Recognising a sheet surface on a PKD domain-containing protein

A site made mostly of β-strands poses a chemical problem: a binder must displace water from a broad surface where nonpolar, polar and charged groups lie side by side, and repay that cost with contacts of its own. The site here belongs to a PKD domain-containing protein from Reichenbachiella, and its partner is a 63-residue minibinder.

Target sequence: MFMKYLVVLILGVFVNNSVAQTSDYDSVYLLNNCVVLDAKESIQADRADLIYKWTFANDTIKYGEVAAHCYDSLGTYDIVLSVIDPQANALFEEEWLFQVTIAENYRLSFELQRQGSNIISAIPTLSFQNAPNRIGYFWDFGDGKFATGEEVEHEYLQEGRYHVRLLAKVEGQDQIINLSLNRTIVIEGDEDI

Starting binder sequence: EDDELRLFRARDEDNNLIGYALFEQDENGTFTLLEEYTPLPGYRIFIFPDDDDDDYDAYLFPR

Co-folded model of the target and the binder:
Amino acid sequence: MFMKYLVVLILGVFVNNSVAQTSDYDSVYLLNNCVVLDAKESIQADRADLIYKWTFANDTIKYGEVAAHCYDSLGTYDIVLSVIDPQANALFEEEWLFQVTIAENYRLSFELQRQGSNIISAIPTLSFQNAPNRIGYFWDFGDGKFATGEEVEHEYLQEGRYHVRLLAKVEGQDQIINLSLNRTIVIEGDEDI
Amino acid sequence: EDDELRLFRARDEDNNLIGYALFEQDENGTFTLLEEYTPLPGYRIFIFPDDDDDDYDAYLFPR
Repeated sequence: MFMKYLVVLILGVFVNNSVAQTSDYDSVYLLNNCVVLDAKESIQADRADLIYKWTFANDTIKYGEVAAHCYDSLGTYDIVLSVIDPQANALFEEEWLFQVTIAENYRLSFELQRQGSNIISAIPTLSFQNAPNRIGYFWDFGDGKFATGEEVEHEYLQEGRYHVRLLAKVEGQDQIINLSLNRTIVIEGDEDI
Repeated sequence: EDDELRLFRARDEDNNLIGYALFEQDENGTFTLLEEYTPLPGYRIFIFPDDDDDDYDAYLFPR
């Protein structure tokens, strides 16, 4: 049996894209629709005193050679980079205009329904604007047990506090997006014995 | 009745082994992680069903 890796890591200026199964350090991890921009990929300057100002949607401003921004909605967004020379009190160069396109917007959630004091049903929900081709789910119940699929029933053998993690592999039309989230559940003994 | 051992191996583009996870799967489909190795700090091998219900794909995800 062959194991294949598909890991999605956002390293550039755009929402991550990936193809099926890779097995090297090009592993990619995506939590949301965020972009990371690095001014050094556009500006080649040997001056450590320059100020980098990024202007994102809704006039959100961030400073630094590297900036990140997350988007809630599909669309194409403008990003402006202003590089300021504090000695000249002026722009170092003309302003730089970037565009980023957010094509898929997924929101992952899940609920844990108690079926008894130590038994739960785990039910995932994925919200989307455009339906994905396929969704895969992987559960970590925090007690060393795991499961795949939807509407999974799980029994905890001991009382305790458990971190339940859901991972979703979402196969969209043009990309694979991996999402995860954690919730804590407390398992206590039956009140009646 | 008897659990089934499932070993998943990860390899890079040069076919070098870069990680593995050994699971025990019971008849209800529940997996127990028995042993793992990942070369990336803070990452773990996770598995998902593929197109054939009898097979799984393995991925590296943060813990």

All structures and changes in binding described here are computed, and none is measured. Each step makes one or more replacements in the working design, the best binder so far, and is judged against it.

Step 1. Changing binder Ile47 to Phe leaves predicted binding about the same, so Ile47 stays. Neither version can be placed reliably on the target, which leaves no contacts to interpret.

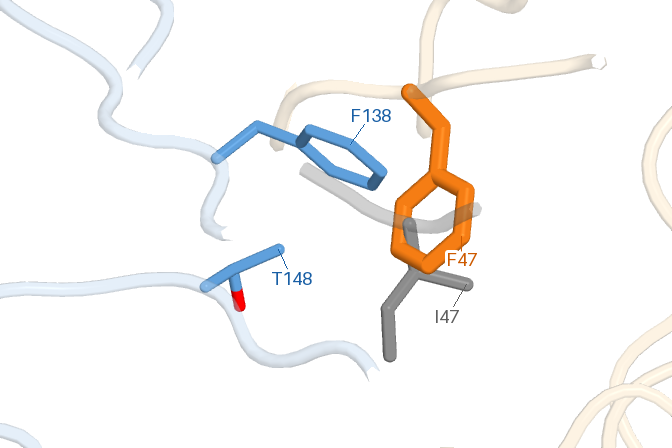
Ile47 to Phe, with the old side chain gray, the new one orange, and target Phe138 and Thr148 blue. Dashes in these pictures mark polar contacts in a single prediction; some don't hold up in repeat predictions, and the text doesn't count them.

Step 2. With Leu40 to Arg, the binder is predicted to bind better and becomes the working design. It now has a defined position on the target, but Arg40, in a loop, makes no lasting contact there, so the gain has no direct explanation.

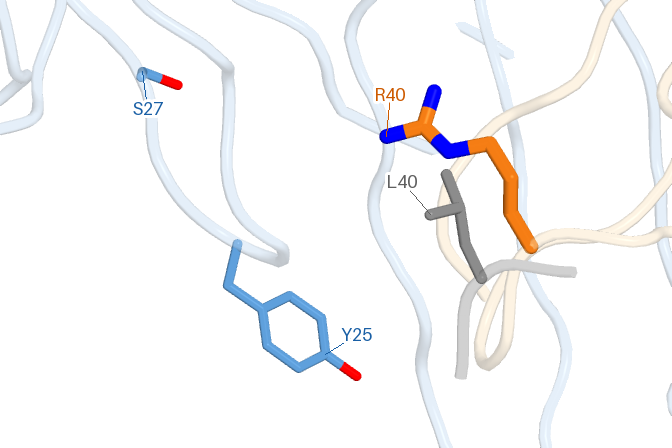
Leu40 to Arg, shown with target Tyr25 and Ser27.

Step 3. Leu33 to Phe, Asp50 to Glu and Phe61 to Val together give a variant predicted to bind far worse, and it is dropped. Beforehand, Leu33 shares a backbone hydrogen bond with target Gly144 and rests against target Phe146, Asp50 forms a salt bridge with target Arg134, and Phe61 covers target Leu167 and Asn178. Afterwards no reliable placement remains. Valine may be too small to stand in for the ring, but the three effects cannot be separated.

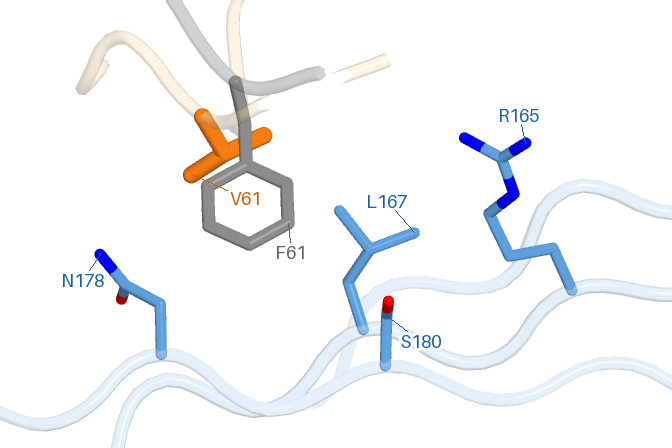
Phe61 to Val, with target Arg165, Leu167, Asn178 and Ser180.

Step 4. The combination of Thr32 to Val, Phe48 to Tyr and Phe61 to Ile is predicted to bind far worse and is discarded. The binder again loses its defined position. Valine lacks the hydroxyl with which Thr32 probably hydrogen-bonds to target Lys145, and isoleucine removes the ring at 61. Phe48 lies across target Gly136, Tyr137, Phe138, Leu167 and Lys169, where an added hydroxyl could be costly to bury. Any of these may contribute.

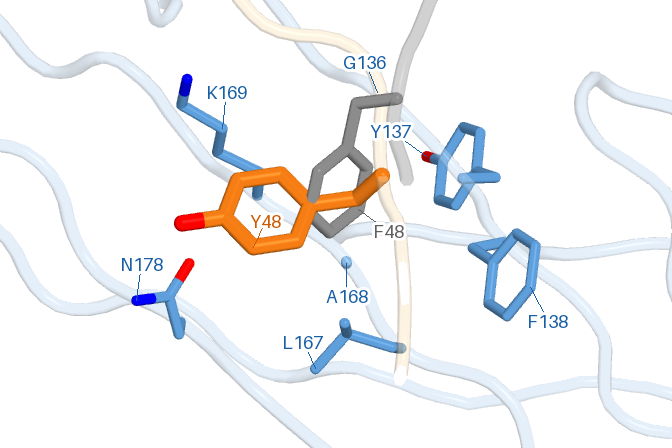
Phe48 to Tyr among target Gly136, Tyr137, Phe138, Leu167 and Lys169.

Step 5. Tyr43 to His, Phe46 to Val and Ile47 to Phe, all in the binder's fourth strand, yield a design predicted to bind better, and all are kept. Phe46 touches target Phe138, Arg165 and Leu167, whereas Val46 retains only Phe138. Phe47 keeps isoleucine's contact with target Phe138 and adds Thr148, while position 43 has no steady partner in either form. The binder also shifts, so moving the ring along the strand may let it settle more comfortably.

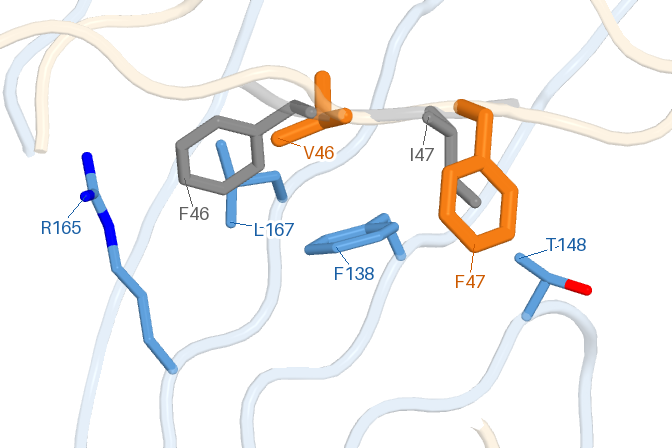
Phe46 to Val and Ile47 to Phe, with target Phe138, Thr148, Arg165 and Leu167.

Step 6. After Tyr20 to Trp, Arg44 to Met and Asp53 to Pro, the binder is predicted to bind better, and the set is carried forward. Position 44 gives up a salt bridge with target Asp140 and now lies against target Phe138 as well as Phe146; flexible, nonpolar methionine plausibly suits these rings. Binder Val46 and Phe48 gain contact with target Leu167, and Phe48 with Ala168, while binder Arg63 loses a backbone hydrogen bond to target Arg165. Positions 20 and 53 hold no steady contact, though they could act indirectly.

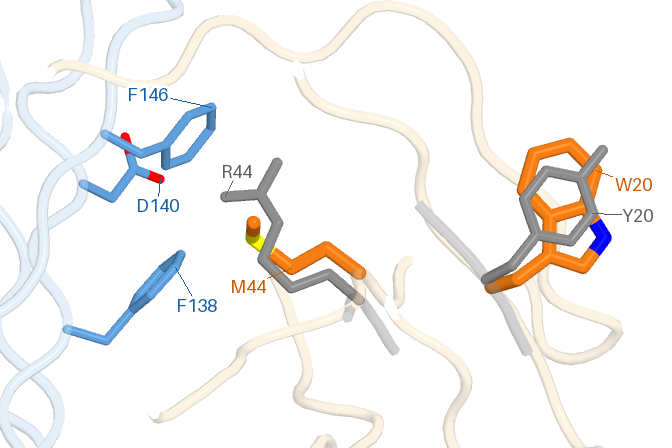
Arg44 to Met and Tyr20 to Trp, with target Phe138, Asp140 and Phe146.

Step 7. Tyr59 to Glu, in the fifth strand, produces a new working design that is predicted to bind better. Tyrosine simply leans on target Lys169. Glutamate preserves that contact and adds a salt bridge to the lysine and a hydrogen bond to target Asn178, which likely explains the gain. Elsewhere, binder Phe61 reaches target Arg165, and binder Met44 leaves target Phe138.

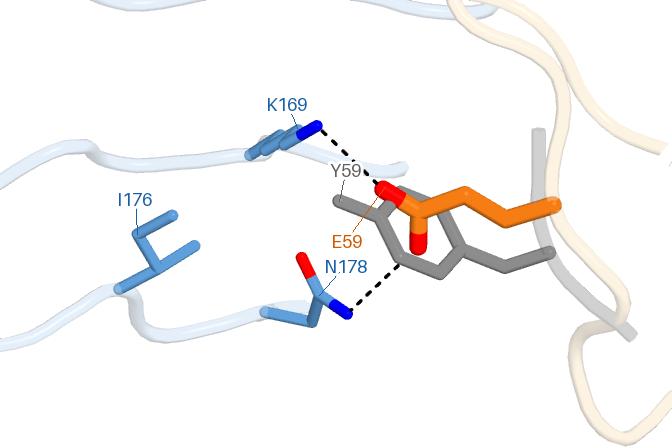
Tyr59 to Glu, with target Lys169, Ile176 and Asn178.

Step 8. A variant carrying Leu33 to Ile and Phe48 to Leu is predicted to bind far worse and is set aside. Ile33 sits against target Phe146, which Leu33 only grazes. Leu48 still meets target Gly136, Tyr137, Phe138 and Lys169 but loses Leu167 and Ala168. This incomplete coverage is the likelier cause, although position 33 also changes.

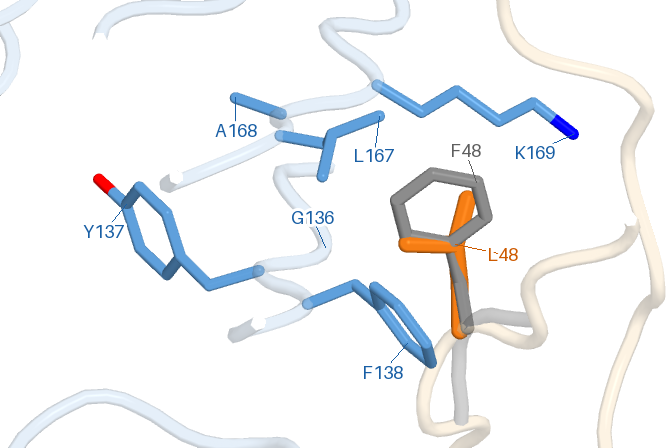
Phe48 to Leu, with target Gly136 through Phe138 and Leu167 through Lys169.

Step 9. With Glu1 to Asp, His43 to Tyr and Glu59 to Tyr, the binder is predicted to bind worse, so the working design stands. Positions 1 and 43 have no persistent partners before or after. Tyr59 touches and hydrogen-bonds to target Lys169 but forfeits the salt bridge and the bond to Asn178. Binder Asp57 also loses its salt bridge with target Arg134, while binder Met44 regains target Phe138. The result fits the preference for glutamate in step 7.

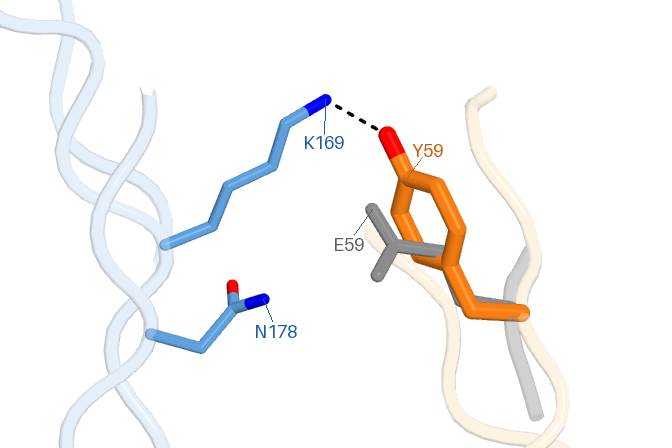
Glu59 to Tyr, shown with target Lys169 and Asn178.

Step 10. Phe47 to Ile alone gives a binder predicted to bind worse, and Phe47 remains. Both side chains touch target Phe138 and Thr148, so the ring may simply fit them better. The effect could also be indirect, since binder Phe61 loses target Arg165 while binder Leu33 gains target Phe146.

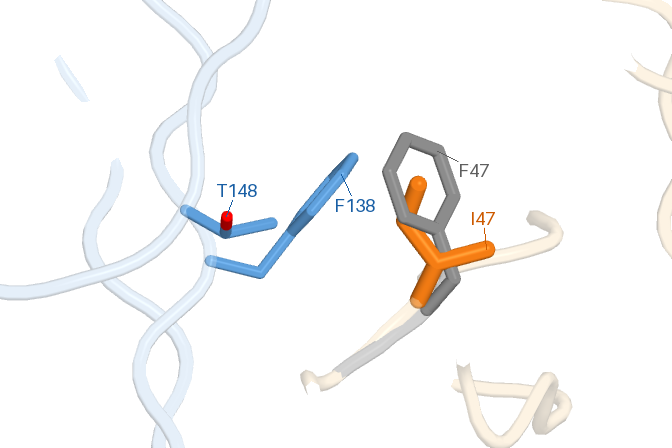
Phe47 to Ile, with target Phe138 and Thr148.

Step 11. Phe48 to Leu, Pro49 to Tyr and Phe61 to His make a variant predicted to bind far worse, and none is retained. In the working design, Phe48 spans its broad patch, Pro49 touches target Thr148 and makes a backbone hydrogen bond to Arg134, and Phe61 lies over target Arg165, Leu167, Asn178 and Ser180. The variant cannot be positioned with confidence, perhaps because several supports are disturbed at once.

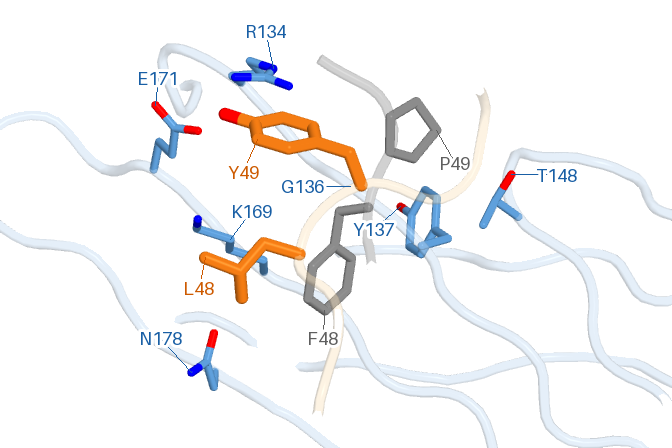
Phe48 to Leu and Pro49 to Tyr, laid onto the earlier design's pose, with target Arg134, Gly136, Tyr137, Thr148 and Lys169.

Step 12. Following the loop replacements Thr38 to Val and Asp50 to Thr, the design is predicted to bind better, and both are adopted. Neither residue at 38 engages the target steadily. Thr50 gives up the salt bridge with target Arg134 without finding another partner, while binder Tyr56 gains contact with target Thr148. That salt bridge appears dispensable, but the contacts do not show which replacement helps.

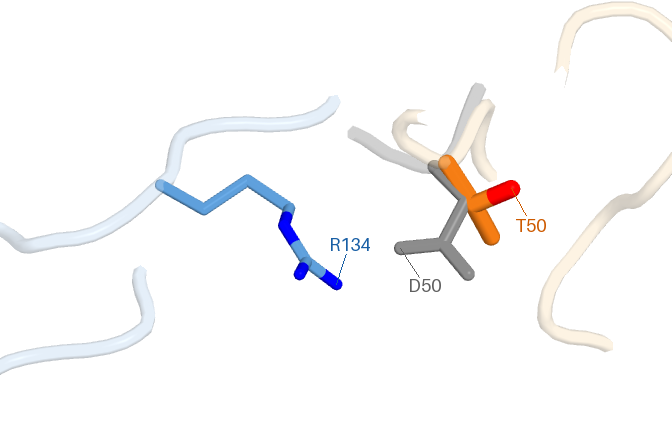
Asp50 to Thr, shown with target Arg134.

Step 13. Val46 to Ile paired with Asp51 to Thr is predicted to bind worse and is not kept. Although larger, Ile46 touches only target Phe138, whereas valine also reaches Leu167. Position 51 merely brushes target Arg134 in both forms. The extra bulk may fit poorly, though the lost negative charge could matter too.

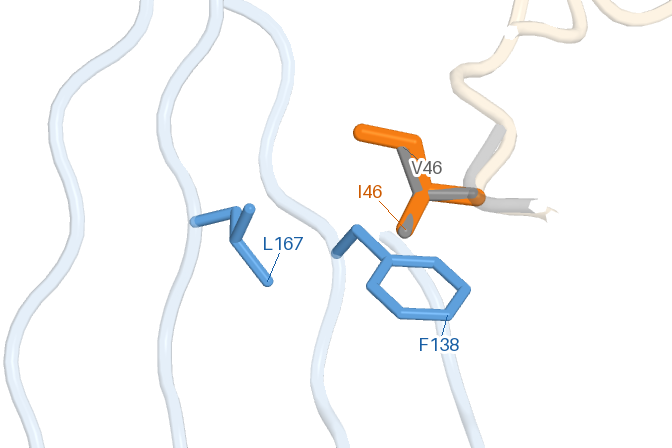
Val46 to Ile, with target Phe138 and Leu167.

Step 14. When Phe47 to Ile is made in the updated working design, it is again predicted to bind worse, and the ring stays. Contacts with target Phe138 and Thr148 persist, but binder Met44 loses target Phe146, and binder Val46 and Phe48 lose target Leu167. New contacts from binder Leu33 to target Phe146 and binder Glu59 to target Lys169 apparently do not compensate. Phe47 may therefore help seat the whole strand.

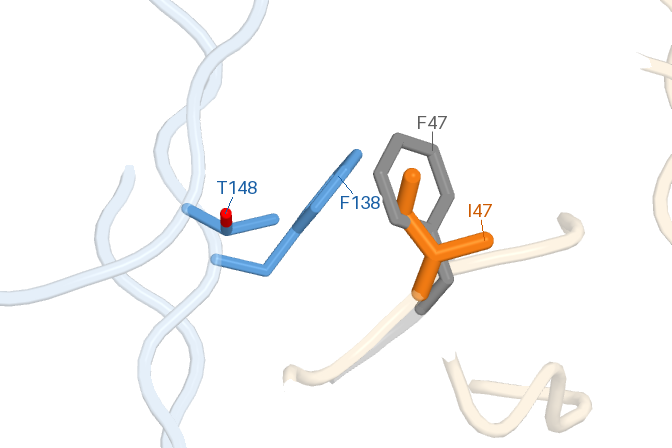
Phe47 to Ile, shown beside target Phe138 and Thr148.

Step 15. With Glu59 to Asp, the binder is predicted to bind worse, so glutamate is retained. The salt bridge with target Lys169 and the hydrogen bond to Asn178 both disappear. Aspartate has the same charge but is one methylene shorter, which suggests that reach matters.

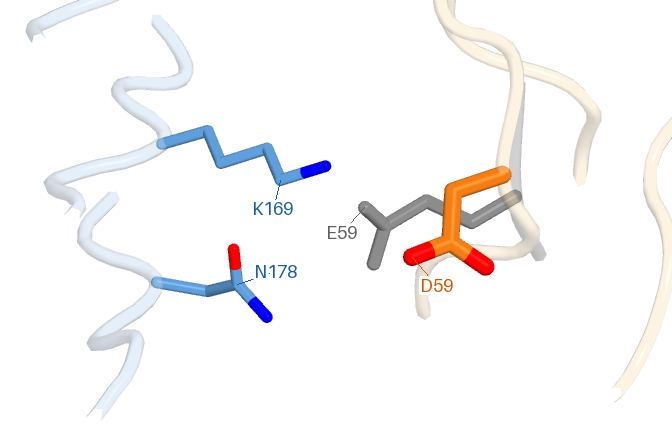
Glu59 to Asp, with target Lys169 and Asn178.

The best design is the one from step 12, which is predicted to bind far better than the start and has a confidently modelled interface. Its new residues are Trp20, Val38, Arg40, His43, Met44, Val46, Phe47, Thr50, Pro53 and Glu59.

Final binder sequence: EDDELRLFRARDEDNNLIGWALFEQDENGTFTLLEEYVPRPGHMIVFFPTDDPDDYDAELFPR

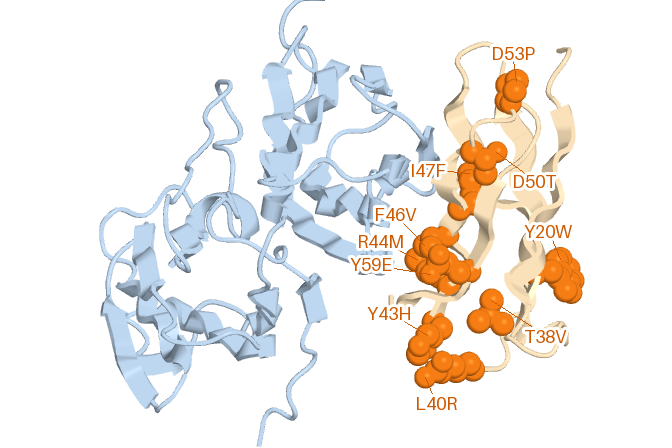
The final complex, with the target pale blue, the binder pale orange, and side chains that differ from the start as orange spheres.

For this target, the predictions favor a nonpolar fourth strand gathered around target Phe138. Binder Met44 extends to target Phe146, a compact Val46 to Leu167 and an aromatic Phe47 to Thr148, while Phe48 bridges the target strands bearing Gly136 and Ala168. Binder Phe61 adds cover over target Leu167, and binder Phe31 and Thr32 hydrogen-bond to target Phe146 and Lys145, respectively. Beside this patch, position 59 is best served by an acid long enough to reach target Lys169 and Asn178, with binder Asp57 also pairing with the lysine.

The predictions argue against isoleucine at binder position 47 once the strand is seated, and against aspartate or tyrosine at 59. They also discourage extra bulk at 46 and replacing Leu33, Phe48 or Phe61, although that evidence comes only from combined replacements. Salt bridges from positions 44 and 50 appear expendable, whereas the one from Glu59 is worth preserving.